How a Nanobody Meets L-Fucose Mutarotase: Reading Substitutions One at a Time

What can a binder do with a proline that is followed directly by another proline, in a loop on the target's surface? The ring is nonpolar, and proline's backbone nitrogen has no hydrogen to offer, so greasy contact is the natural approach. The target here is L-fucose mutarotase from Acetobacteraceae, possibly one domain of it.

Target sequence: MPQERRCYALDLVADASLIAAYEARHRPGAVWPGILADLNARGIVAMEIWRFGTRLFMIAECEEVQTPPGNVPPVVQRWEAEMDRYQRRLPGTPEGEKWRPMTCIFNLSEHLATPGS

The binder is a nanobody, a single antibody domain that usually reaches its target through three variable loops, CDR1, CDR2 and CDR3.

Starting nanobody sequence: EVQLVESGGGLVRAGGSLRLSCAASLRISDDDRILVGWFRQDPGKEREFVAAIKWSSGRTSYPDSVKGRFTISKDNARNAVYLQMNNLKPEDTAVYYCAVVRFDISLYYPKYYWGQGTQVTVSS

A model of the two together, with the target as the first chain:
Amino acid sequence: MPQERRCYALDLVADASLIAAYEARHRPGAVWPGILADLNARGIVAMEIWRFGTRLFMIAECEEVQTPPGNVPPVVQRWEAEMDRYQRRLPGTPEGEKWRPMTCIFNLSEHLATPGS
Amino acid sequence: EVQLVESGGGLVRAGGSLRLSCAASLRISDDDRILVGWFRQDPGKEREFVAAIKWSSGRTSYPDSVKGRFTISKDNARNAVYLQMNNLKPEDTAVYYCAVVRFDISLYYPKYYWGQGTQVTVSS
């Protein structure tokens, strides 16, 4: 199945202790198994989160076609409530959203692809 | 806010066909986080997913219970979605709902905009 790369931005609360704790929560073994299962069920096949200062950049690879999800599992709700302690939404984030999708403004492969003449 | 109007329901004998239509009151965004789909519901049961089309790409999805018999399609110019139902069976009897569903990995609660529903009855 085709996989689609998506990029997102989010901020952290500007507090050195909270930033360190946030990073610790994402080390191997620290992420709850139910969160990992939820990511897989949503068609996410790869994910990285990068930090620069208080800005986070998340890159995910997803299956392109998905069925609508069911109810949000309780474990995901608990995890996200705990993450709210560390995370700061970007200005203008709509209700019910957190990570903000980013626009790809340059993709080198689109400029190097040469159809047969 | 988007409003959805379904049509094309009715009574049909088993083995027959129906084509449902769903017209949206506002142009559906080309956002890749939009699915448009059909769901169905028997009295006293939860709504069952029947078919979806990703608005931006046109890619479709079906559960095994209808795969090969039902086909979803869209018409961007008419801002409409269709469900072609072939080889209908008595168990396909239900109220069919059109829905516009916005979801993405950034959302924890998909936003659904539902139509009013259209009855499909398949007699044996």
């Amino acid at each position: 199945m085709p996989q689609e790369r998506r990029c997102y931005a989010l901020d952290l609360v500007a507090d050195a202790s909270l930033i360190a704790a946030y990073e610790a929560r994402h080390r191997p073994g620290a992420v709850w198994p139910g969160i990992l299962a939820d990511l897989n069920a949503r068609g996410i096949v790869a994910m990285e989160i990068w930090r620069f200062g208080t800005r986070l950049f998340m890159i995910a690879e997803c299956e392109e076609v998905q069925t609508p999800p069911g109810n949000v599992p309780p474990v995901v709700q608990r995890w996200e409530a705990e993450m709210d302690r560390y995370q700061r939404r970007l200005p203008g984030t709509p209700e019910g959203e957190k990570w903000r999708p980013m626009t790809c403004i340059f993709n080198l492969s689109e400029h190097l692809a040469t159809p047969g003449s | 806010e988007v409003q959805l109007v379904e049509s094309g329901g009715g009574l049909v004998r088993a083995g027959g066909s129906l084509r449902l239509s769903c017209a949206a009151s506002l142009r559906i965004s080309d956002d890749d986080r939009i699915l448009v789909g059909w769901f169905r519901q028997d009295p006293g049961k939860e709504r069952e997913f029947v078919a979806a089309i990703k608005w931006s790409s046109g890619r479709t999805s079906y559960p095994d219970s209808v795969k090969g018999r039902f086909t979803i399609s869209k018409d961007n110019a008419r801002n409409a979605v269709y469900l072609q139902m072939n080889n209908l069976k008595p168990e396909d009897t239900a109220v069919y709902y059109c829905a516009v569903v916005r979801f993405d990995i950034s959302l924890y609660y998909p936003k659904y905009y539902w139509g009013q529903g259209t009855q499909v009855t398949v007699s044996s």

Both chains are numbered sequentially from their first residue, so the nanobody's numbers do not follow an antibody scheme. The two prolines are the target's P68 and P69. Around them the site mixes charges: R6, R42 and K98 are positive, while E63, E64, E80 and E97 are negative. Y8, I44, M58 and C62 offer less polar surface. Structures and outcomes alike are computed, not measured: each effect comes from comparing how well a prediction model rates the interface before and after. Whether any of these nanobodies really binds is unknown.

The starting nanobody is the first baseline. Its modelled placement on the target is unreliable, so none of its contacts can be named with confidence. Each mutant is compared with the baseline of the moment.

1. Take two substitutions together, K54H in CDR2 and P110A in CDR3. The first swaps a long, positive side chain for a smaller aromatic ring that can also hydrogen-bond; the second trims a proline to a methyl group. What K54 and P110 touch is unknown in this baseline. Do K54H and P110A leave binding unchanged? Yes, it is predicted to stay about the same, and the baseline is kept. The mutant has no trustworthy placement either, so no contact explains the result, and two opposing effects could be hidden in it.

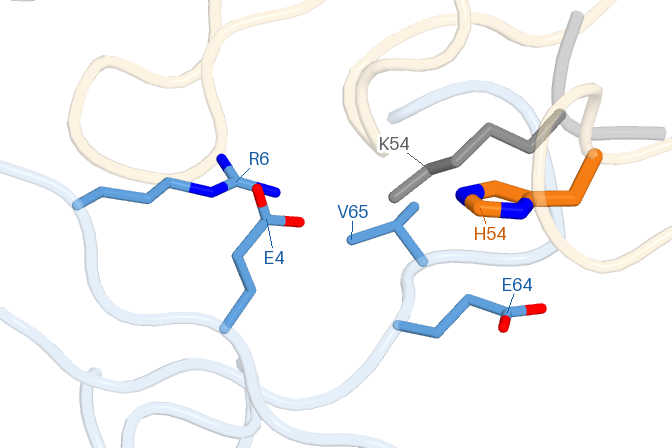
Close-up of K54H, with the old side chain gray, the new one orange, and the target's E4, R6, E64 and V65 blue. Here and below, any dashes link polar atoms that lie close in one sampled model; some don't hold up in repeat predictions, and the text doesn't count them.

2. Now D104N, in the middle of CDR3. Asparagine is almost the same size as aspartate but carries no negative charge. The contacts of D104 are not yet known. Is this binder improved by D104N? It appears not; predicted binding worsens, and D104 stays in the baseline. N104 has no dependable contacts to inspect. Since size hardly changes, the lost charge is the likelier reason, on a target surface that includes R6 and R42.

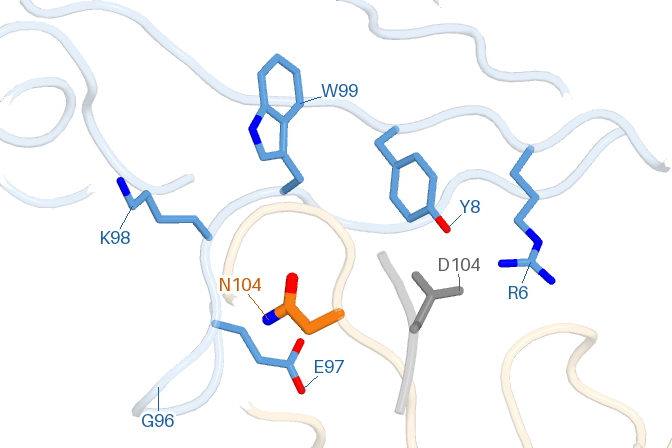
Close-up of D104N, with the target's R6, Y8, G96, E97, K98 and W99 drawn.

3. F103N and L107E arrive together, both in CDR3. One replaces a large aromatic side chain with a small polar one, the other a greasy side chain with a negative one. Neither old residue has a contact we can name. Is binding to the target preserved, improved, or reduced following F103N and L107E? Preserved, according to the prediction, at about the same level, so neither is carried forward. The new residues have no reliable contacts, and the pair cannot tell us what either substitution does alone.

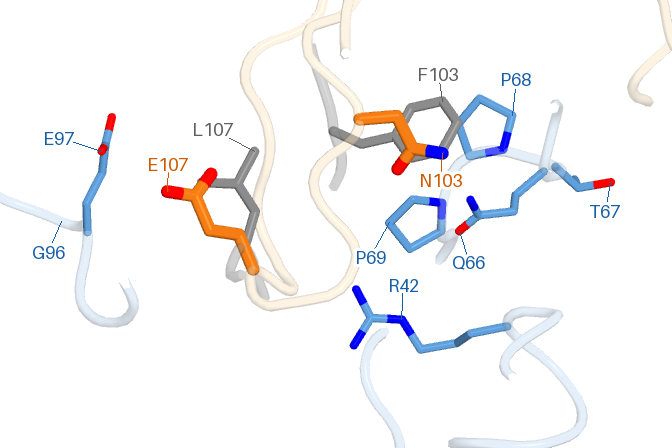
Close-up of F103N and L107E, with the target's R42, Q66, T67, P68, P69, G96 and E97 drawn.

4. V101 lies near the start of CDR3, and again its partners are unknown. V101Q exchanges a compact, nonpolar side chain for a longer one ending in a polar amide. Estimate whether V101Q improves, impairs, or maintains binding. It likely impairs it: the mutant is predicted to be worse, and valine stays. No settled contact for Q101 shows why. A reasonable inference is that this position prefers a nonpolar side chain.

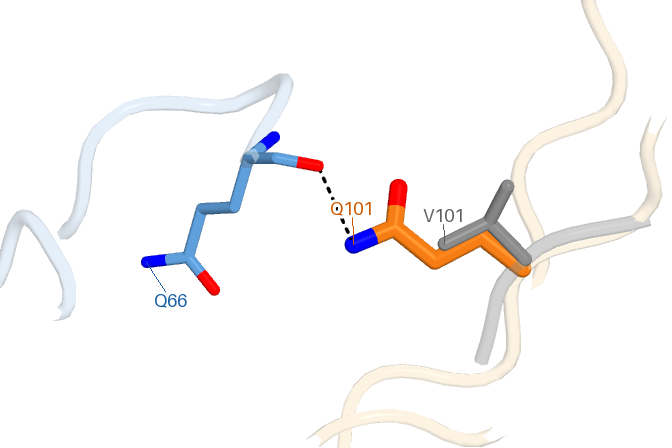
Close-up of V101Q, the old binder laid onto the new pose, with the target's Q66 drawn.

5. S61 sits towards the end of CDR2, with no known contact in this baseline. S61L removes a small hydroxyl and adds a bulky nonpolar side chain. Does S61L leave binding unchanged? Yes, predicted binding is about the same, and serine stays in the baseline. It is a sizeable change of chemistry for so little effect, and with no reliable placement before or after, the contacts cannot say why.

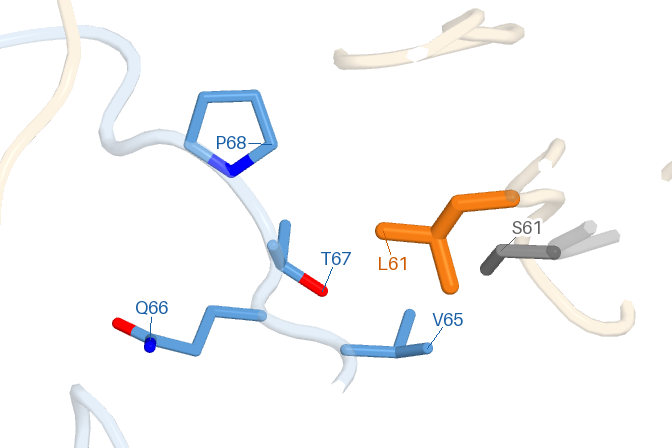
Close-up of S61L, with the target's V65, Q66, T67 and P68 drawn.

6. D32 belongs to CDR1, and its contacts are equally uncertain. D32E keeps the negative charge and makes the side chain one carbon longer. Is this binder improved by D32E? It appears not; next to nothing changes in the prediction, and D32 is retained. E32 gains no contact we can trust. The likely reason is simply that the charge is the same, so the substitution asks little of the interface.

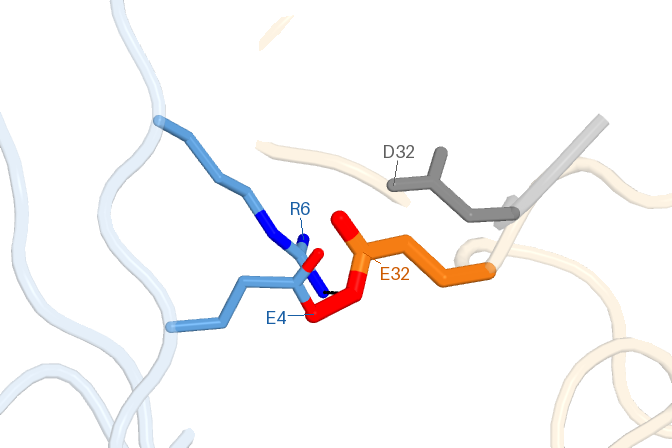
Close-up of D32E, with the target's E4 and R6 drawn.

7. S57, in CDR2, is another small polar residue whose partners are not yet visible. S57W puts the largest of the standard side chains in its place. Is binding to the target preserved, improved, or reduced following S57W? Reduced, by prediction, and the baseline keeps its serine. W57 has no dependable contacts to show for its size. Perhaps the bulk does not fit here, though that is inferred from size alone.

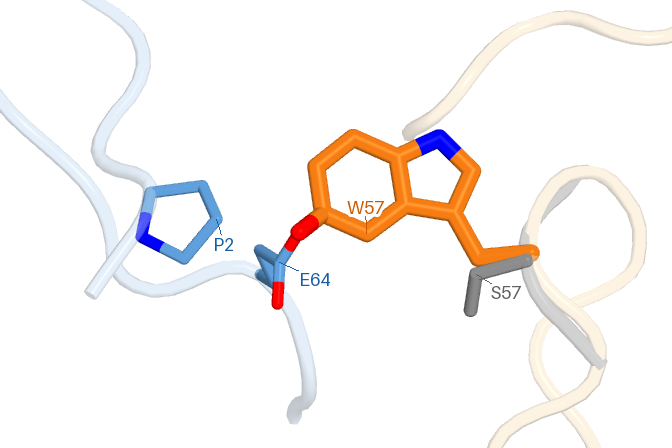
Close-up of S57W, the old binder laid onto the new pose, with the target's P2 and E64 drawn.

8. K54H returns, now beside Y108T in CDR3, where a large aromatic residue becomes a small one with a hydroxyl. The old contacts of both positions remain unknown. Estimate whether K54H and Y108T together improve, impair, or maintain binding. They likely improve it: the mutant is predicted to be better, and both substitutions enter the baseline. This model is also placed with confidence. H54 lies against the target's E64 and V65, and its side chain hydrogen-bonds to the backbone of V65. T108 rests on E80 and pairs backbone to backbone with G96. Less bulk at 108 may allow that close approach, but the pair does not separate the two effects.

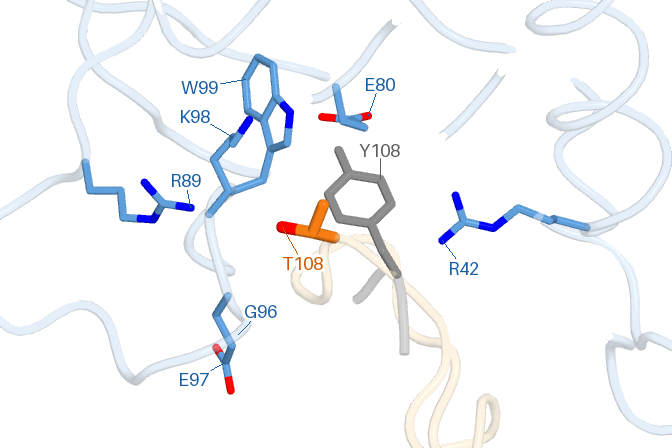
Close-up of Y108T, with the target's R42, E80, R89, G96, E97, K98 and W99 drawn.

9. With a readable baseline, we can ask what is being given up. In CDR3, D104 forms a salt bridge with the target's R6 and both hydrogen-bonds to and lies against Y8. Y109 covers V72, Q77 and E80. The mutant carries D104S and Y109S. Do these substitutions leave binding unchanged? No, predicted binding goes down, and by a large margin; the baseline stands. Neither serine has a reliable contact. Serine can replace neither the charge of D104 nor the broad ring of Y109, which probably explains the loss, though not how it divides between them.

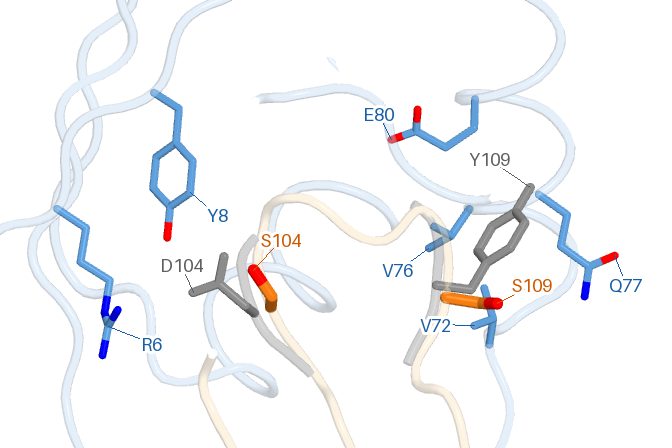
Close-up of Y109S and D104S, with the target's R6, Y8, V72, V76, Q77 and E80 drawn.

10. D104H is paired with Y112W, also in CDR3. D104 still has its salt bridge to R6 and its contacts with Y8, while the side chain of Y112 hydrogen-bonds to the backbone of P69. Is this binder improved by D104H and Y112W? It appears not; binding is predicted to worsen greatly, and both old residues stay. The mutant loses its dependable placement, so there are no new contacts to weigh. Histidine lacks aspartate's negative charge, a likely handicap beside R6; the share owed to tryptophan is unknown.

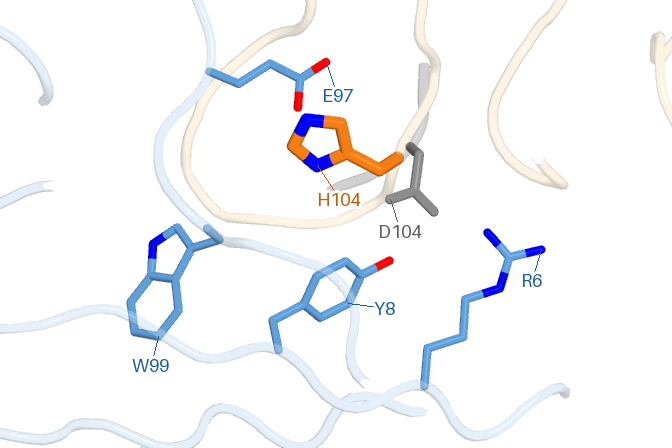
Close-up of D104H, with the target's R6, Y8, E97 and W99 drawn.

11. What about F103N by itself? In this baseline F103 lies against V65 and P69, a sensible place for an aromatic ring. Is binding to the target preserved, improved, or reduced following F103N? Improved, and by a large predicted margin, so N103 joins the baseline. Its side chain hydrogen-bonds to R42, at both the backbone and the side chain. Elsewhere, L35 now meets V65 and I105 meets C62, while D104 loses its salt bridge to R6 and its bond to Y8. R33 gives up a bond to the backbone of E63 and comes near R42, a like charge. The likely gain is a polar side chain that suits R42 better than a greasy one does.

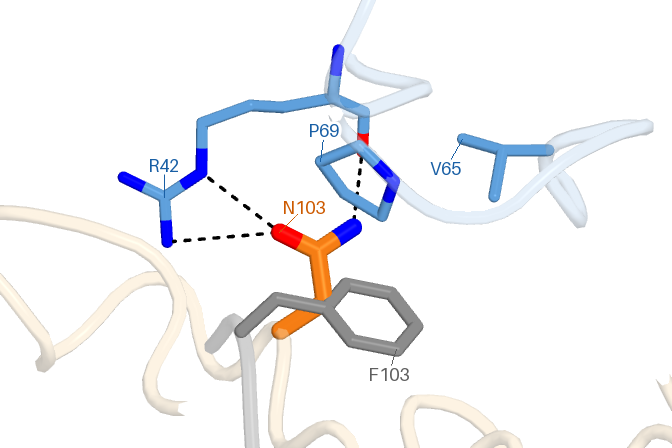
Close-up of F103N, with the target's R42, V65 and P69 drawn.

12. I105 and P110 are both nonpolar contact residues of CDR3. I105 sits among Y8, I44 and C62; P110 lies against R42 and P69. The mutant has I105V, which removes one carbon, and P110G, which removes the whole ring. Estimate whether the pair improves, impairs, or maintains binding. It likely impairs it, severely by prediction, and the baseline is kept. Neither new residue has a trustworthy contact. Both substitutions shrink nonpolar surface, a plausible cause, but the loss cannot be assigned to one of them.

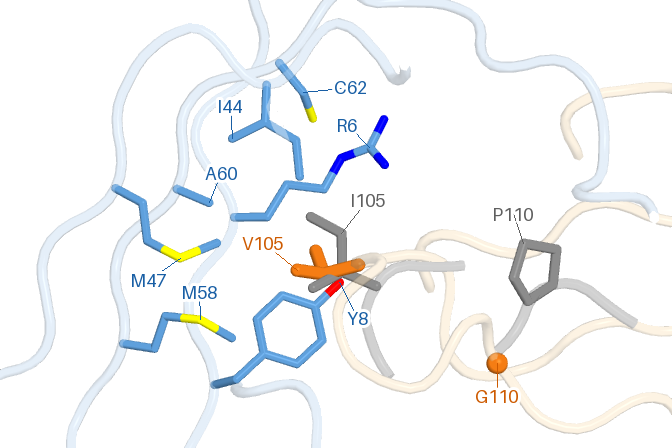
Close-up of I105V and P110G, with the target's R6, Y8, I44, M47, M58, A60 and C62 drawn.

13. Next, N103G with T108F. N103 holds R42 through its side chain. T108 touches E80, and its backbone bonds to R42 and G96. Do N103G and T108F leave binding unchanged? No, predicted binding goes down, and the baseline keeps N103 and T108. The binder shifts on the target. F108 finds Y8, M58 and W99 and keeps its backbone bond to R42, but G103 has no steady contact. D104 regains its salt bridge to R6, whereas D32 loses one to the same arginine. Glycine has no side chain with which to hold R42, which may outweigh the new aromatic contacts; the pairing leaves this open.

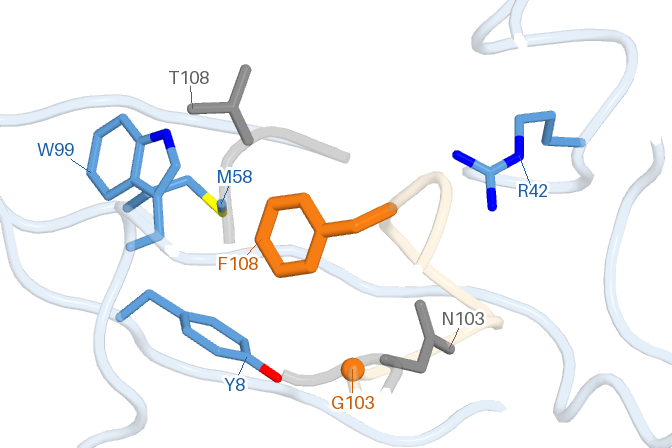
Close-up of T108F and N103G, the old binder laid onto the new pose, with the target's Y8, R42, M58 and W99 drawn.

14. S106, in CDR3, hydrogen-bonds to the target's E97 and pairs backbone to backbone with K98. S106K brings in a long, positive side chain. Opposite charges attract, so E97 might welcome it, but K98 is right there too. Is this binder improved by S106K? It appears not; binding is predicted to worsen greatly, and serine remains. K106 has no reliable contact. Its length, and its like charge near K98, are the probable problems.

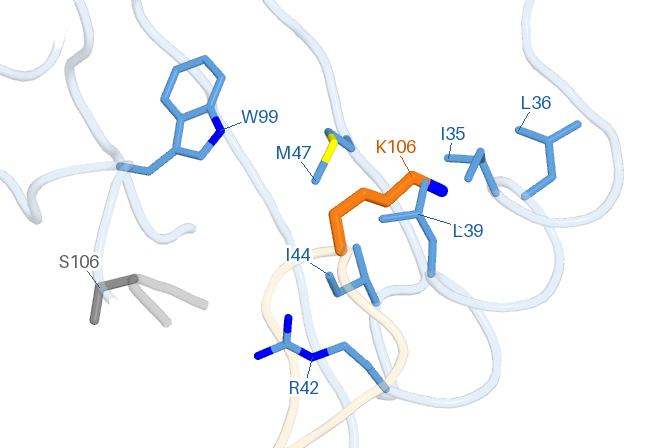
Close-up of S106K, the mutant laid onto the earlier design's pose, with the target's I35, L36, L39, R42, I44, M47 and W99 drawn.

15. A52, in CDR2, lies against P68, one of the paired prolines. A52L offers the same nonpolar character with a much larger side chain. Is binding to the target preserved, improved, or reduced following A52L? Improved, again by a large predicted margin, and L52 joins the baseline. L52 covers T67 as well as P68. Y112 gains a contact with N71, while L35 leaves P68 and Y109 leaves E80. The likely reason is the wider nonpolar surface now resting on the loop.

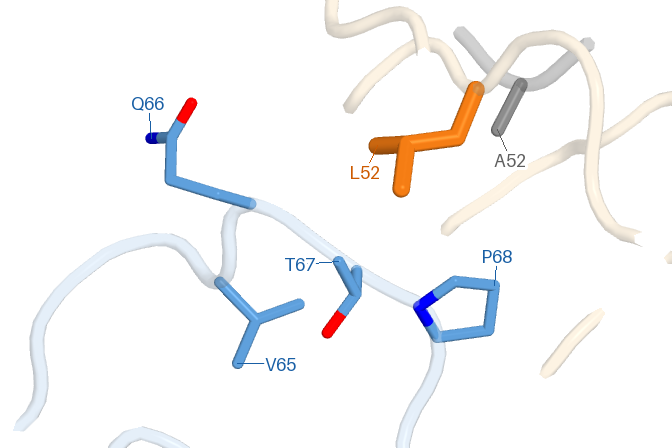
Close-up of A52L, with the target's V65, Q66, T67 and P68 drawn.

16. D104 is tested again, with D104G. In the present baseline its one listed contact is a backbone hydrogen bond to R42, so its side chain seems idle. Estimate whether D104G improves, impairs, or maintains binding. It likely impairs it, by a large predicted margin, and aspartate stays. The binder settles in a different pose, with G104 pairing backbone to backbone with K98 instead. The old contacts alone do not account for so large a loss. Glycine removes the negative charge and also makes the chain more flexible, and either could matter.

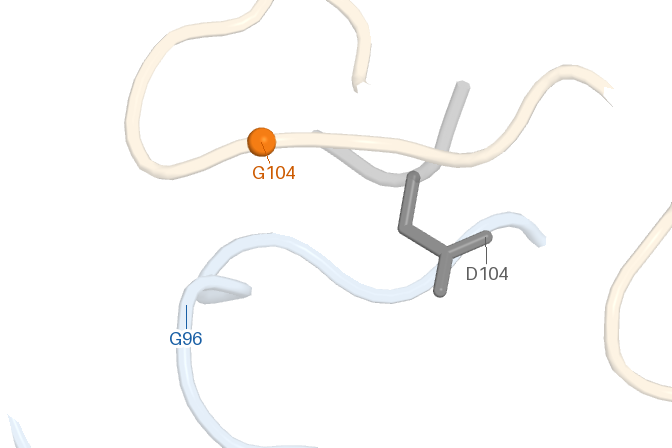
Close-up of D104G, the old binder laid onto the new pose, with the target's G96 drawn.

17. V101 now has a visible partner, P69. V101I adds one carbon and stays nonpolar. Does V101I leave binding unchanged? Yes, it is predicted to be about the same, and valine is kept. I101 makes the same contact with P69. The extra carbon appears to add little where a nonpolar side chain already does the job.

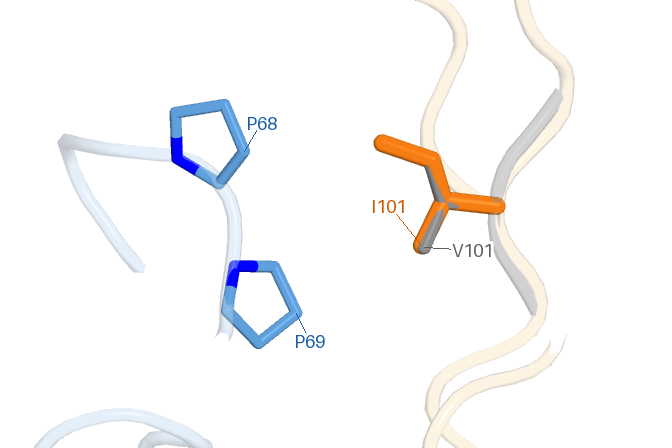
Close-up of V101I, with the target's P68 and P69 drawn.

The overall best is therefore the baseline that carries K54H, Y108T, F103N and A52L. It is predicted to be far better than the starting nanobody, and its modelled interface is confident.

Final nanobody sequence: EVQLVESGGGLVRAGGSLRLSCAASLRISDDDRILVGWFRQDPGKEREFVALIHWSSGRTSYPDSVKGRFTISKDNARNAVYLQMNNLKPEDTAVYYCAVVRNDISLTYPKYYWGQGTQVTVSS

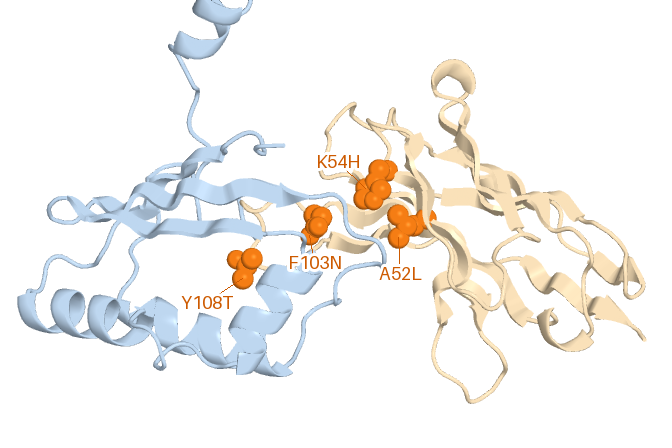
The whole final complex, target pale blue and binder pale orange, with the side chains that differ from the start as orange spheres.

So what does this target want from a binder? Around the paired prolines, the predictions favor nonpolar surface. L52, F39 and F49 cover P68, while V101 and P110 lie against P69. Leucine at 52 is the clearest gain, and at 101 valine or isoleucine serves where glutamine does not. Y112 adds a side-chain hydrogen bond to the backbone of P69.

Beside that loop, the chemistry turns polar. H54 meets E64 and V65, R59 forms a salt bridge with E64, and S57 hydrogen-bonds to E64, so a small polar residue suits 57 better than tryptophan. Histidine at 54 belongs to a favorable pair, but its own share is unproven. S61 bonds to the backbone of Q66, yet leucine there cost nothing in the starting design.

At R42, a side chain that can hydrogen-bond is favored: asparagine at 103 is a large predicted gain on its own. D32 forms a salt bridge with R6, and glutamate was tolerated there early on. Keep aspartate at 104, since every replacement tried was predicted to be worse, even though some came with a second substitution and its final contact is only through the backbone. R33 sits close to R6, a like charge, and remains an untested weak point.

Deeper in CDR3, I105 fills a nonpolar patch of Y8, I44 and C62, and Y109 covers V72, V76 and Q77. Both look worth keeping, though each was changed only alongside another residue. S106 should stay small and polar beside E97 and K98; lysine is strongly disfavored. Threonine at 108 fits beside E80 and G96, again on evidence from paired substitutions. In short, the predictions favor greasy side chains on the prolines, hydrogen-bonding ones at R42 and E64, and caution about adding bulk or positive charge where a small serine already fits.